# Substitutions in a minibinder against bacterial purine nucleoside phosphorylase

Target, bacterial purine nucleoside phosphorylase: MIYKKNNIYTFSLLEQFPHIKHGFTTKKHGNMQVESTRKDFFASIGVSYTDVVLQEQVHGVAIHEVLPADHGTTVTGVDGLVYQKKENAPVYLTVHVGDCAPLLFFDPVKEVIGVAHSGWKGTAGHIASEMVKKFQKFGSLPEDIVIVCGPCICCDCYPTNLWKSISSDLREQKVQKDHMDYDKTLCTFENKEEFYSWRRKDEPFGEIMGYIGYTDVI

Starting binder: EEELAREIARDGEEIRRFRLPGFKNEEFRAARYKGQYYIVYEDEDGDMFMIELNLDDEEELLDFVEELMQ

In silico complex, binder last:
């Protein structure tokens, strides 16, 4: 189930884990392509911007394992980020979209988080399956992995059904059906007041942000 | 599946070849195969990819391809 509070969307599938923080922004928080807007947003939720990792998102399938040098930076040439929790190192992974599917991944057993940007090309290239494989390199079992897909363009507004393809890939990788969630009613194209959409040709263009991170608190 | 993508590229009716901004080393093919529309392409390593499109006719396919090229 998805919830909205302070114009941030969250999933109950991830809210049950108190040591992580996640969400998806709306237009009320501004265009997340703008650094000052991102800084203001993370400050508003008590997150130090030096703990945030961004990605260039080149519509491929490359996934980067986050290292200490990446904190507070933008990783180039990738469409996914993965991080296994290290002691004393809060980190927040981000993904930006304006119709493409923003995926958040979490393994509570091996303490791995991930984010992926999956538009039509990344979906065709099976980036969600690639992320599960990255989790497995940390010892994750697919049945332990939780995945949520934030606001994106729905199948009524786009020639390809992104979530159908993504969820099919995840099921083939043995991710449990009840460990995945997506709300079709949060279509970025149809909900002009809440979300940016590249296909709608909004002017000015903008994107929303999805994030997942470890907090310092118990 | 990669095997299906190769089959579509070999045996499908090619409607349009195109390139995308930022992907100048990849050539994309919009095709019809067994009553369905697809985009198929090959990456630099020779791996084949595809995505199925829910479209009613060739005109919608060409419109979508033009949108992607912008």
């Amino acid at each position: 189930m998805i919830y909205k509070k302070n114009n941030i969307y969250t999933f109950s599938l991830l809210e049950q884990f108190p040591h992580i923080k996640h969400g998806f922004t709306t237009k009320k928080h501004g265009n997340m392509q703008v650094e000052s807007t991102r800084k203001d947003f993370f400050a508003s939720i008590g997150v130090s911007y030096t703990d945030v990792v961004l990605q260039e998102q080149v519509h491929g399938v490359a996934i980067h394992e986050v290292l200490p040098a990446d904190h507070g930076t933008t990783v180039t040439g990738v469409d996914g980020l993965v991080y296994q929790k290290k002691e004393n190192a809060p980190v927040y992974l981000t993904v930006h979209v304006g119709d493409c599917a923003p995926l958040l991944f979490f393994d509570p057993v091996k303490e791995v988080i991930g984010v992926a940007h999956s538009g039509w090309k990344g979906t065709a290239g099976h980036i969600a399956s690639e992320m599960v494989k990255k989790f497995q390199k940390f010892g994750s079992l697919p049945e332990d992995i939780v995945i949520v897909c934030g606001p994106c363009i729905c199948c009524d507004c786009y020639p390809t059904n992104l979530w159908k393809s993504i969820s099919s890939d995840l099921r083939e990788q043995k991710v449990q059906k009840d460990h995945m969630d997506y709300d079709k009613t949060l279509c970025t194209f149809e909900n002009k007041e809440e979300f940016y959409s590249w296909r709608r040709k909004d002017e000015p263009f903008g994107e929303i942000m999805g994030y997942i991170g470890y907090t310092d608190v118990i | 599946e990669e095997e299906l993508a190769r089959e579509i590229a070999r045996d499908g009716e090619e409607i349009r070849r195109f390139r995308l901004p930022g992907f100048k080393n990849e050539e994309f093919r919009a095709a019809r195969y067994k009553g369905q529309y697809y985009i198929v392409y090959e990456d630099e390593d020779g791996d084949m990819f595809m995505i199925e499109l829910n479209l009613d006719d060739e005109e919608e396919l060409l419109d979508f391809v033009e949108e992607l090229m912008q």

All complexes were modeled, and all binding outcomes were predicted from them rather than measured.

1. E52N/L53F was made in the starting binder, which served as the parent sequence. Binder Glu52 had hydrogen-bonded through its backbone to target Thr160, and Leu53 had rested on target Pro159. The variant ranked far worse. It could not be placed reliably on the target, so no contacts were available to explain the loss.

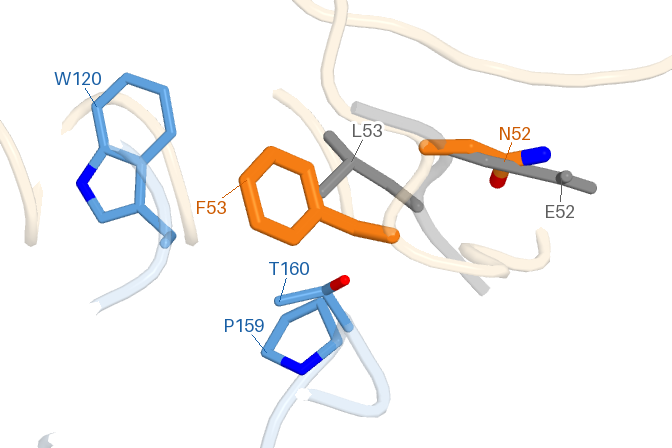
E52N/L53F on the parent pose near target Trp120, Pro159 and Thr160, with old side chains gray, new ones orange and target residues blue. Only one of the repeated predictions is pictured each time, with dashes for its possible hydrogen bonds; the description keeps to bonds found in a majority of the models.

2. L20I/I39L exchanged isomers at a loop position and a strand position, both touching target Trp120. Predicted binding was much worse, and no dependable pose emerged. Since hydrophobicity was conserved, side-chain shape may have mattered at one or both sites.

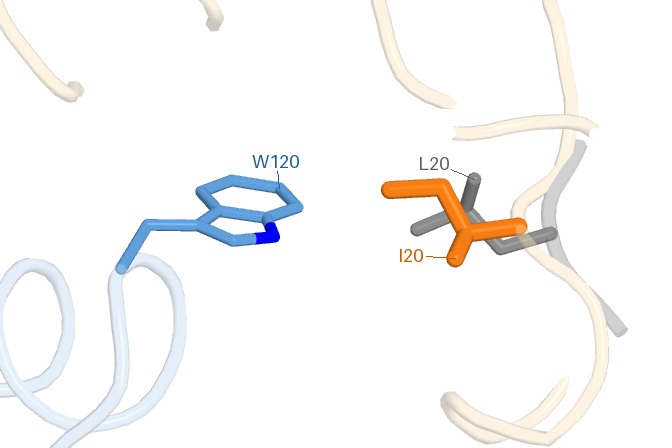
L20I on the parent pose beside target Trp120.

3. L55Q/F64I altered two binder residues that lay against target Pro159, with Phe64 also meeting target Tyr158. The variant ranked far below the parent sequence, and its placement was uncertain. A polar glutamine and a smaller isoleucine may have covered these rings poorly.

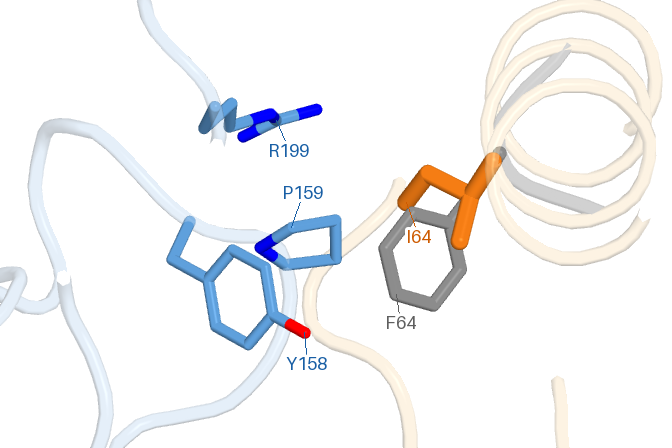
F64I on the parent pose near target Tyr158, Pro159 and Arg199.

4. E26K/L68I changed the binder's salt-bridge partner for target Lys121 and a helix residue touching target Trp120. The pair was expected to hurt binding. Ile68 kept its contact, but Lys26 found no stable partner and the pose shifted, with binder Tyr41 hydrogen-bonding to target Ala124 and His126 instead of Lys121. Replacing an attraction with like charges was a plausible cause.

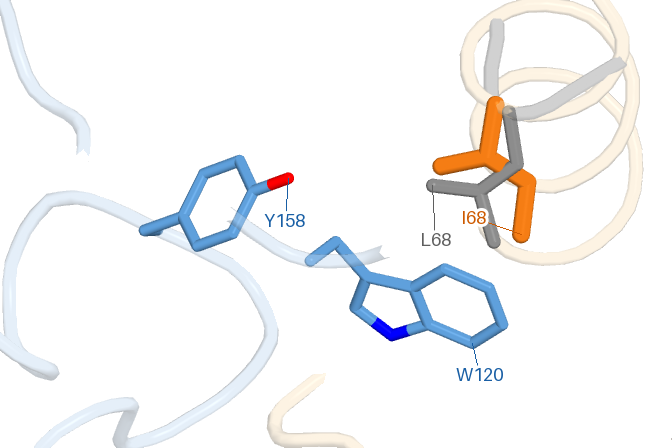
L68I near target Trp120 and Tyr158, with the parent overlaid on the variant's pose.

5. E26K/E67L replaced the glutamates paired with target Lys121 and Arg199; Glu67 had also touched target Trp198. The variant was predicted to bind far worse. No credible complex was obtained, perhaps because both basic target residues had lost their acidic partners.

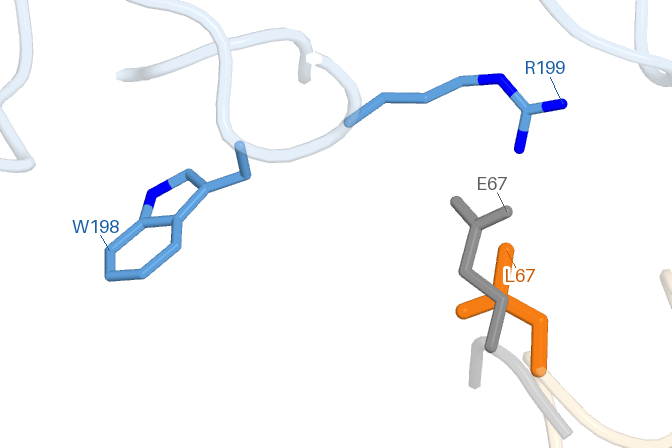
E67L beside target Trp198 and Arg199.

6. F23H/N54L changed two loop residues. Binder Phe23 had contacted target His59 and Lys121, while Asn54 had shared a backbone hydrogen bond with target Pro159. The variant ranked far better and became the parent sequence. Those contacts persisted, and His23 added a hydrogen bond to the backbone of target Val58. Histidine offered a flat ring with polar nitrogens, which probably suited this loop, although its contribution was not separated from that of Leu54.

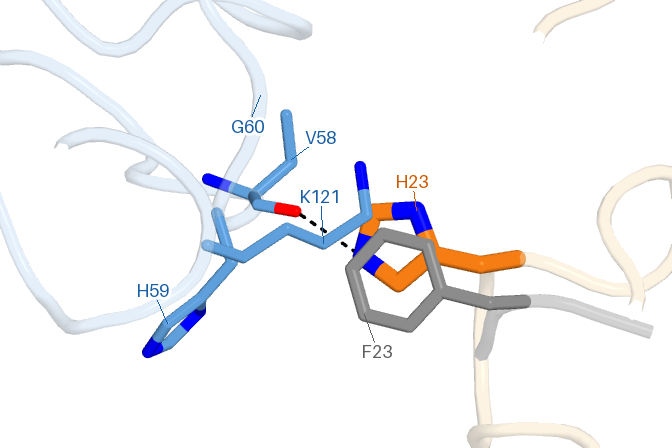
F23H among target Val58, His59, Gly60 and Lys121.

7. E67L/Q70M put hydrophobic side chains where the binder had formed a salt bridge with target Arg199 and a hydrogen bond with target Lys201. It was expected to hurt binding greatly. The pose was unresolved, consistent with this basic patch preferring acidic or polar partners.

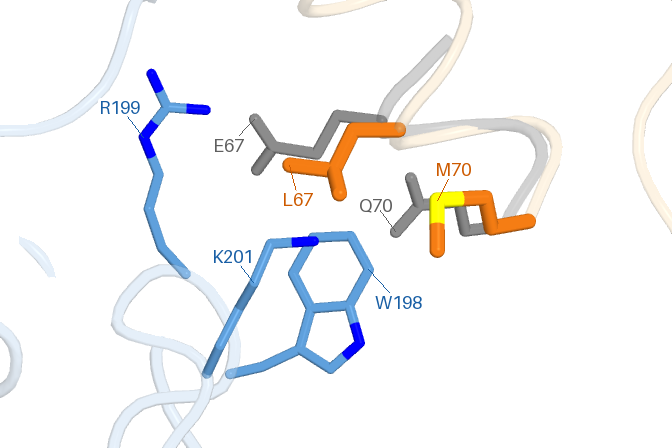
E67L/Q70M near target Trp198, Arg199 and Lys201.

8. E1D/L55W shortened binder Glu1, by then hydrogen-bonded to target His126, and enlarged Leu55, which touched target Pro159. The variant ranked much worse. Asp1 lost the bond, and although Trp55 reached target Tyr158 as well as Pro159, binder Leu53 left the proline as Leu54 gained contacts. Either the shorter acid or the rearranged loop could have been responsible.

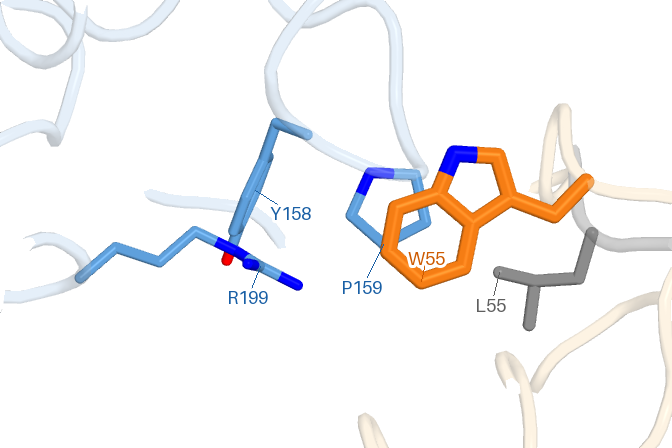
L55W beside target Tyr158, Pro159 and Arg199.

9. L20I/L54F modified one leucine resting on target Trp120 and another bonded through its backbone to target Pro159. The variant was predicted to bind far worse. Both interactions survived, but binder His23 lost its hydrogen bond to target Val58. The β-branched Ile20, also present in variant 2, may have disturbed that binder loop, though it was never tested alone.

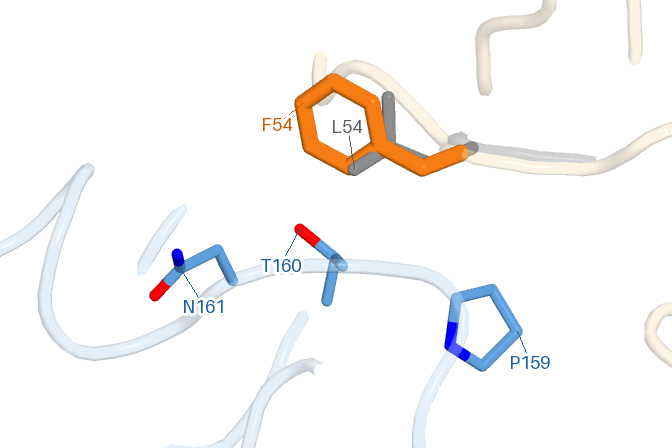
L54F near target Pro159, Thr160 and Asn161.

10. F28W/Y41Q changed two aromatic strand residues lying against target Lys121, with Phe28 also touching target Trp120. The variant ranked worse. Trp28 retained both contacts, whereas Gln41 made no lasting one and binder His23 left target His59. The tyrosine ring had probably covered the lysine's aliphatic stem better than glutamine could.

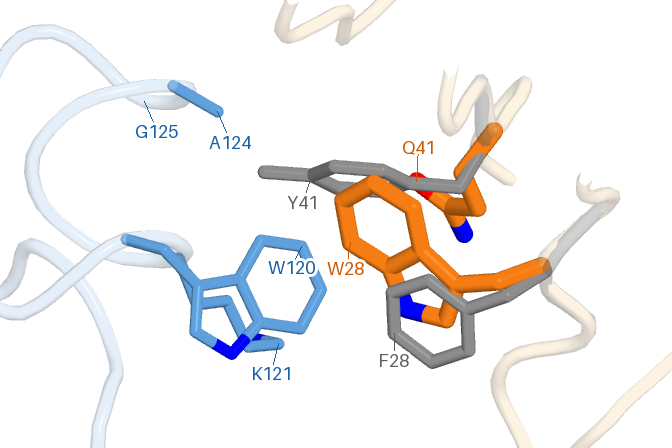
F28W/Y41Q with target Trp120, Lys121, Ala124 and Gly125.

11. Y41S/F49T replaced the rings that met target Lys121 and Gly125 with small polar groups. Predicted binding was far worse. Ser41 no longer engaged the target, Thr49 touched target Ala124 instead, and binder Glu1 lost its bond to target His126. Broad rings seemed better suited to a helix surface formed partly by alanine and glycine.

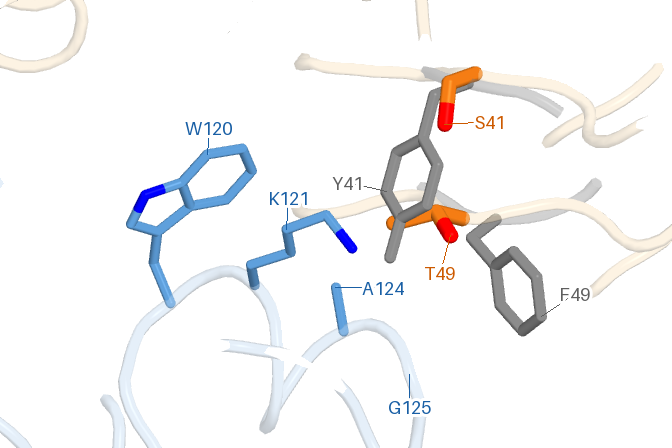
Y41S/F49T with target Trp120, Lys121, Ala124 and Gly125.

12. F64V/E67D shortened two helix residues: Phe64, against target Tyr158 and Pro159, and Glu67, paired with target Arg199. The variant ranked far worse and yielded no reliable pose. Charge was preserved, suggesting that the ring, the longer reach of glutamate, or both were needed.

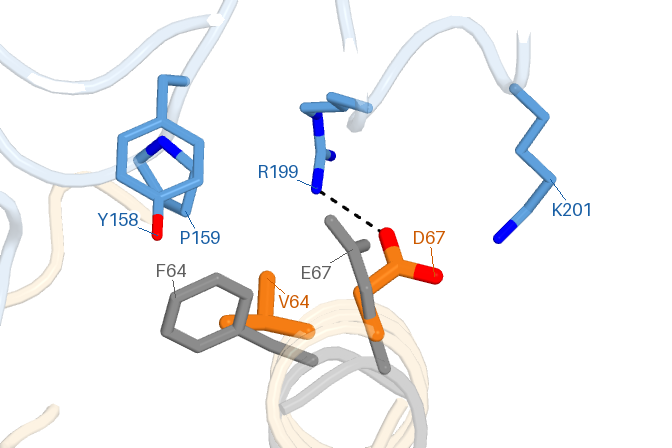
F64V/E67D near target Tyr158, Pro159, Arg199 and Lys201.

13. E26R/M50Q reversed the charge facing target Lys121 and replaced a methionine that grazed target Ala124. The pair was expected to hurt binding severely. Gln50 had no regular partner, Arg26 bonded to the backbone of target Ala124, and the binder shifted, drawing His23 away from target Val58 and His59. As in variant 4, a positive charge at position 26 may have displaced the binder.

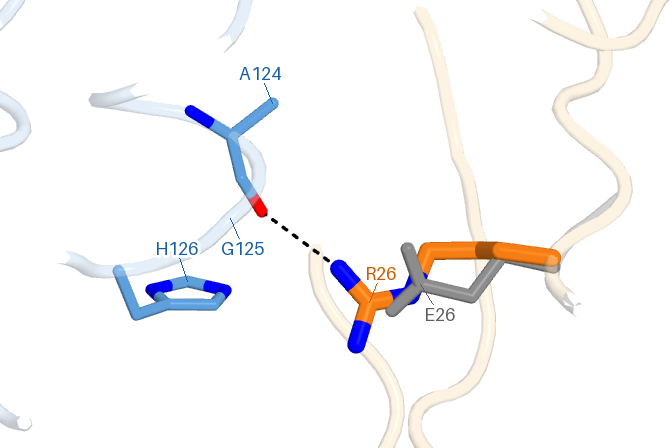
E26R near target Ala124, Gly125 and His126, with the parent overlaid on the variant's pose.

14. P21D/L68I changed a loop proline with no persistent target contact and the helix leucine on target Trp120. The variant was predicted to bind better and became the parent sequence. Asp21 also stayed unengaged, Ile68 still touched the tryptophan, and binder His23 lost its packing against target His59, so the contacts did not explain the gain. The result did make E26K the likelier liability in variant 4.

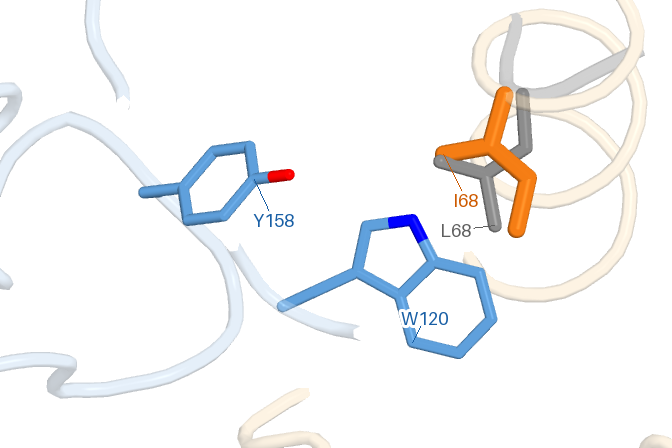
L68I beside target Trp120 and Tyr158.

15. G22R/I39L altered a loop glycine lacking a stable partner and the strand isoleucine against target Trp120. The variant ranked worse. Arg22 formed a salt bridge with target Glu56 and Leu39 kept its contact, but binder Tyr41 lost its hydrogen bond to the backbone of target Lys121. Altered strand packing or reduced loop flexibility may have outweighed the new charge pair.

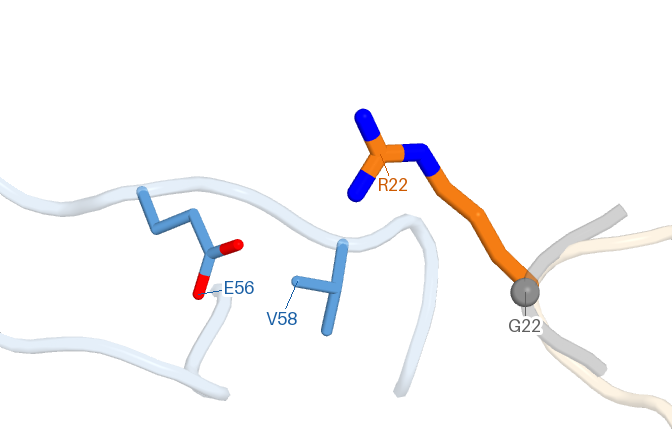
G22R near target Glu56 and Val58.

16. I39L/M50V changed the same isoleucine on target Trp120 and the methionine that brushed target Ala124. The variant was predicted to bind much worse. Leu39 stayed on the tryptophan, Val50 made no consistent contact, and binder Tyr41 lost both its hydrogen bond and its packing with target Lys121. Every variant carrying I39L had fallen below its parent, suggesting that this strand preferred β-branched isoleucine, although the substitution was never isolated.

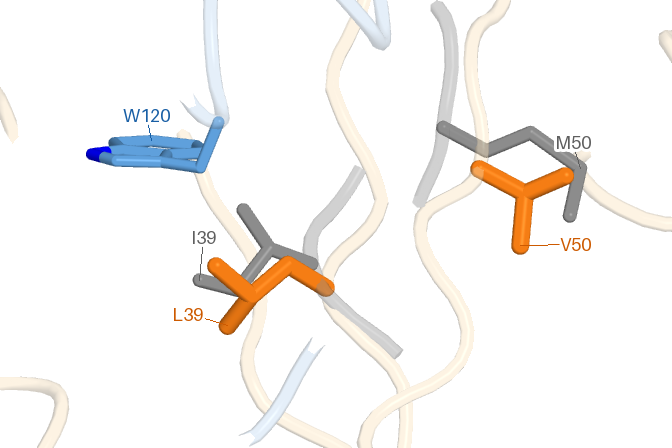
I39L/M50V with target Trp120.

17. L20M/I68L changed two binder residues touching target Trp120, restoring the original leucine at position 68. The variant ranked worse. Both still met the tryptophan, and binder His23 and Leu54 gained packing against target His59 and Pro159, respectively, leaving no evident cause. The outcome agreed with a preference for Ile68, but Met20 could equally have been the cost.

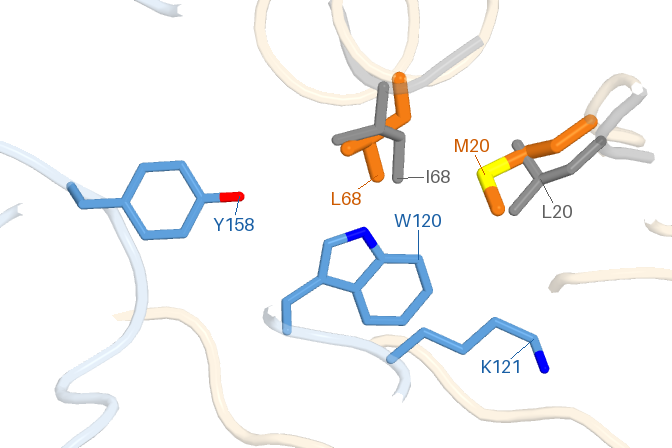
L20M/I68L near target Trp120, Lys121 and Tyr158.

18. E1Q/F49T neutralized the glutamate bonded to target His126 and removed the ring lying over target Gly125. The pair was expected to hurt binding. Gln1 did not hold the histidine, Thr49 touched target Ala124 instead of Gly125, and binder Tyr41 lost its bond to target Lys121. As in variant 11, threonine was probably too small to cover the glycine, though the change at position 1 may also have contributed.

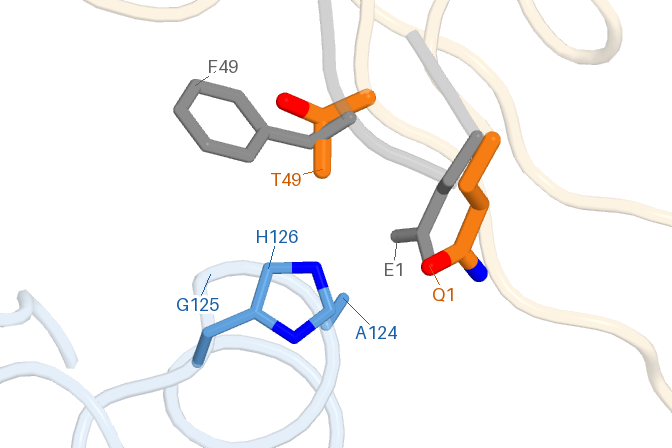
E1Q/F49T near target Ala124, Gly125 and His126.

The best design was variant 14, carrying P21D/F23H/N54L/L68I. It ranked far better than the starting binder, and its interface was modeled with confidence.

Final binder: EEELAREIARDGEEIRRFRLDGHKNEEFRAARYKGQYYIVYEDEDGDMFMIELLLDDEEELLDFVEEIMQ

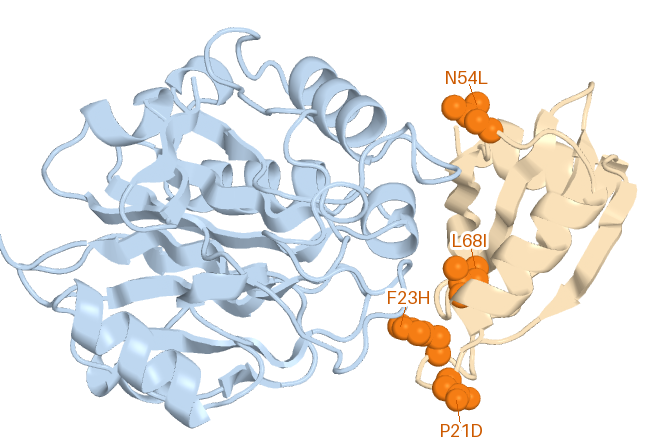
The final complex, with the target pale blue, the binder pale orange and side chains differing from the start as orange spheres.

The predictions favored a hydrophobic cluster around target Trp120, built from binder Leu20, Phe28, Ile39, Ile51 and Ile68. A second cluster, binder Leu53, Leu55 and Phe64, covered target Pro159, with Phe64 extending to target Tyr158 and Leu54 supplying a backbone hydrogen bond. Aromatic rings were preferred at binder positions 41 and 49, over target Lys121, Ala124 and Gly125.

Around these clusters, the models favored glutamates at binder positions 26, 67 and 1, facing target Lys121, Arg199 and His126, and a hydrogen-bonding histidine at position 23 beside the backbone of target Val58. They disfavored variants with a positive charge at position 26, a hydrophobic or shorter residue at 67, smaller replacements for the rings at 41, 49 and 64, or reshaped side chains at 20 and 39. Added contacts alone did not ensure a better rank, and because all substitutions came in pairs, each single-position preference remained an inference.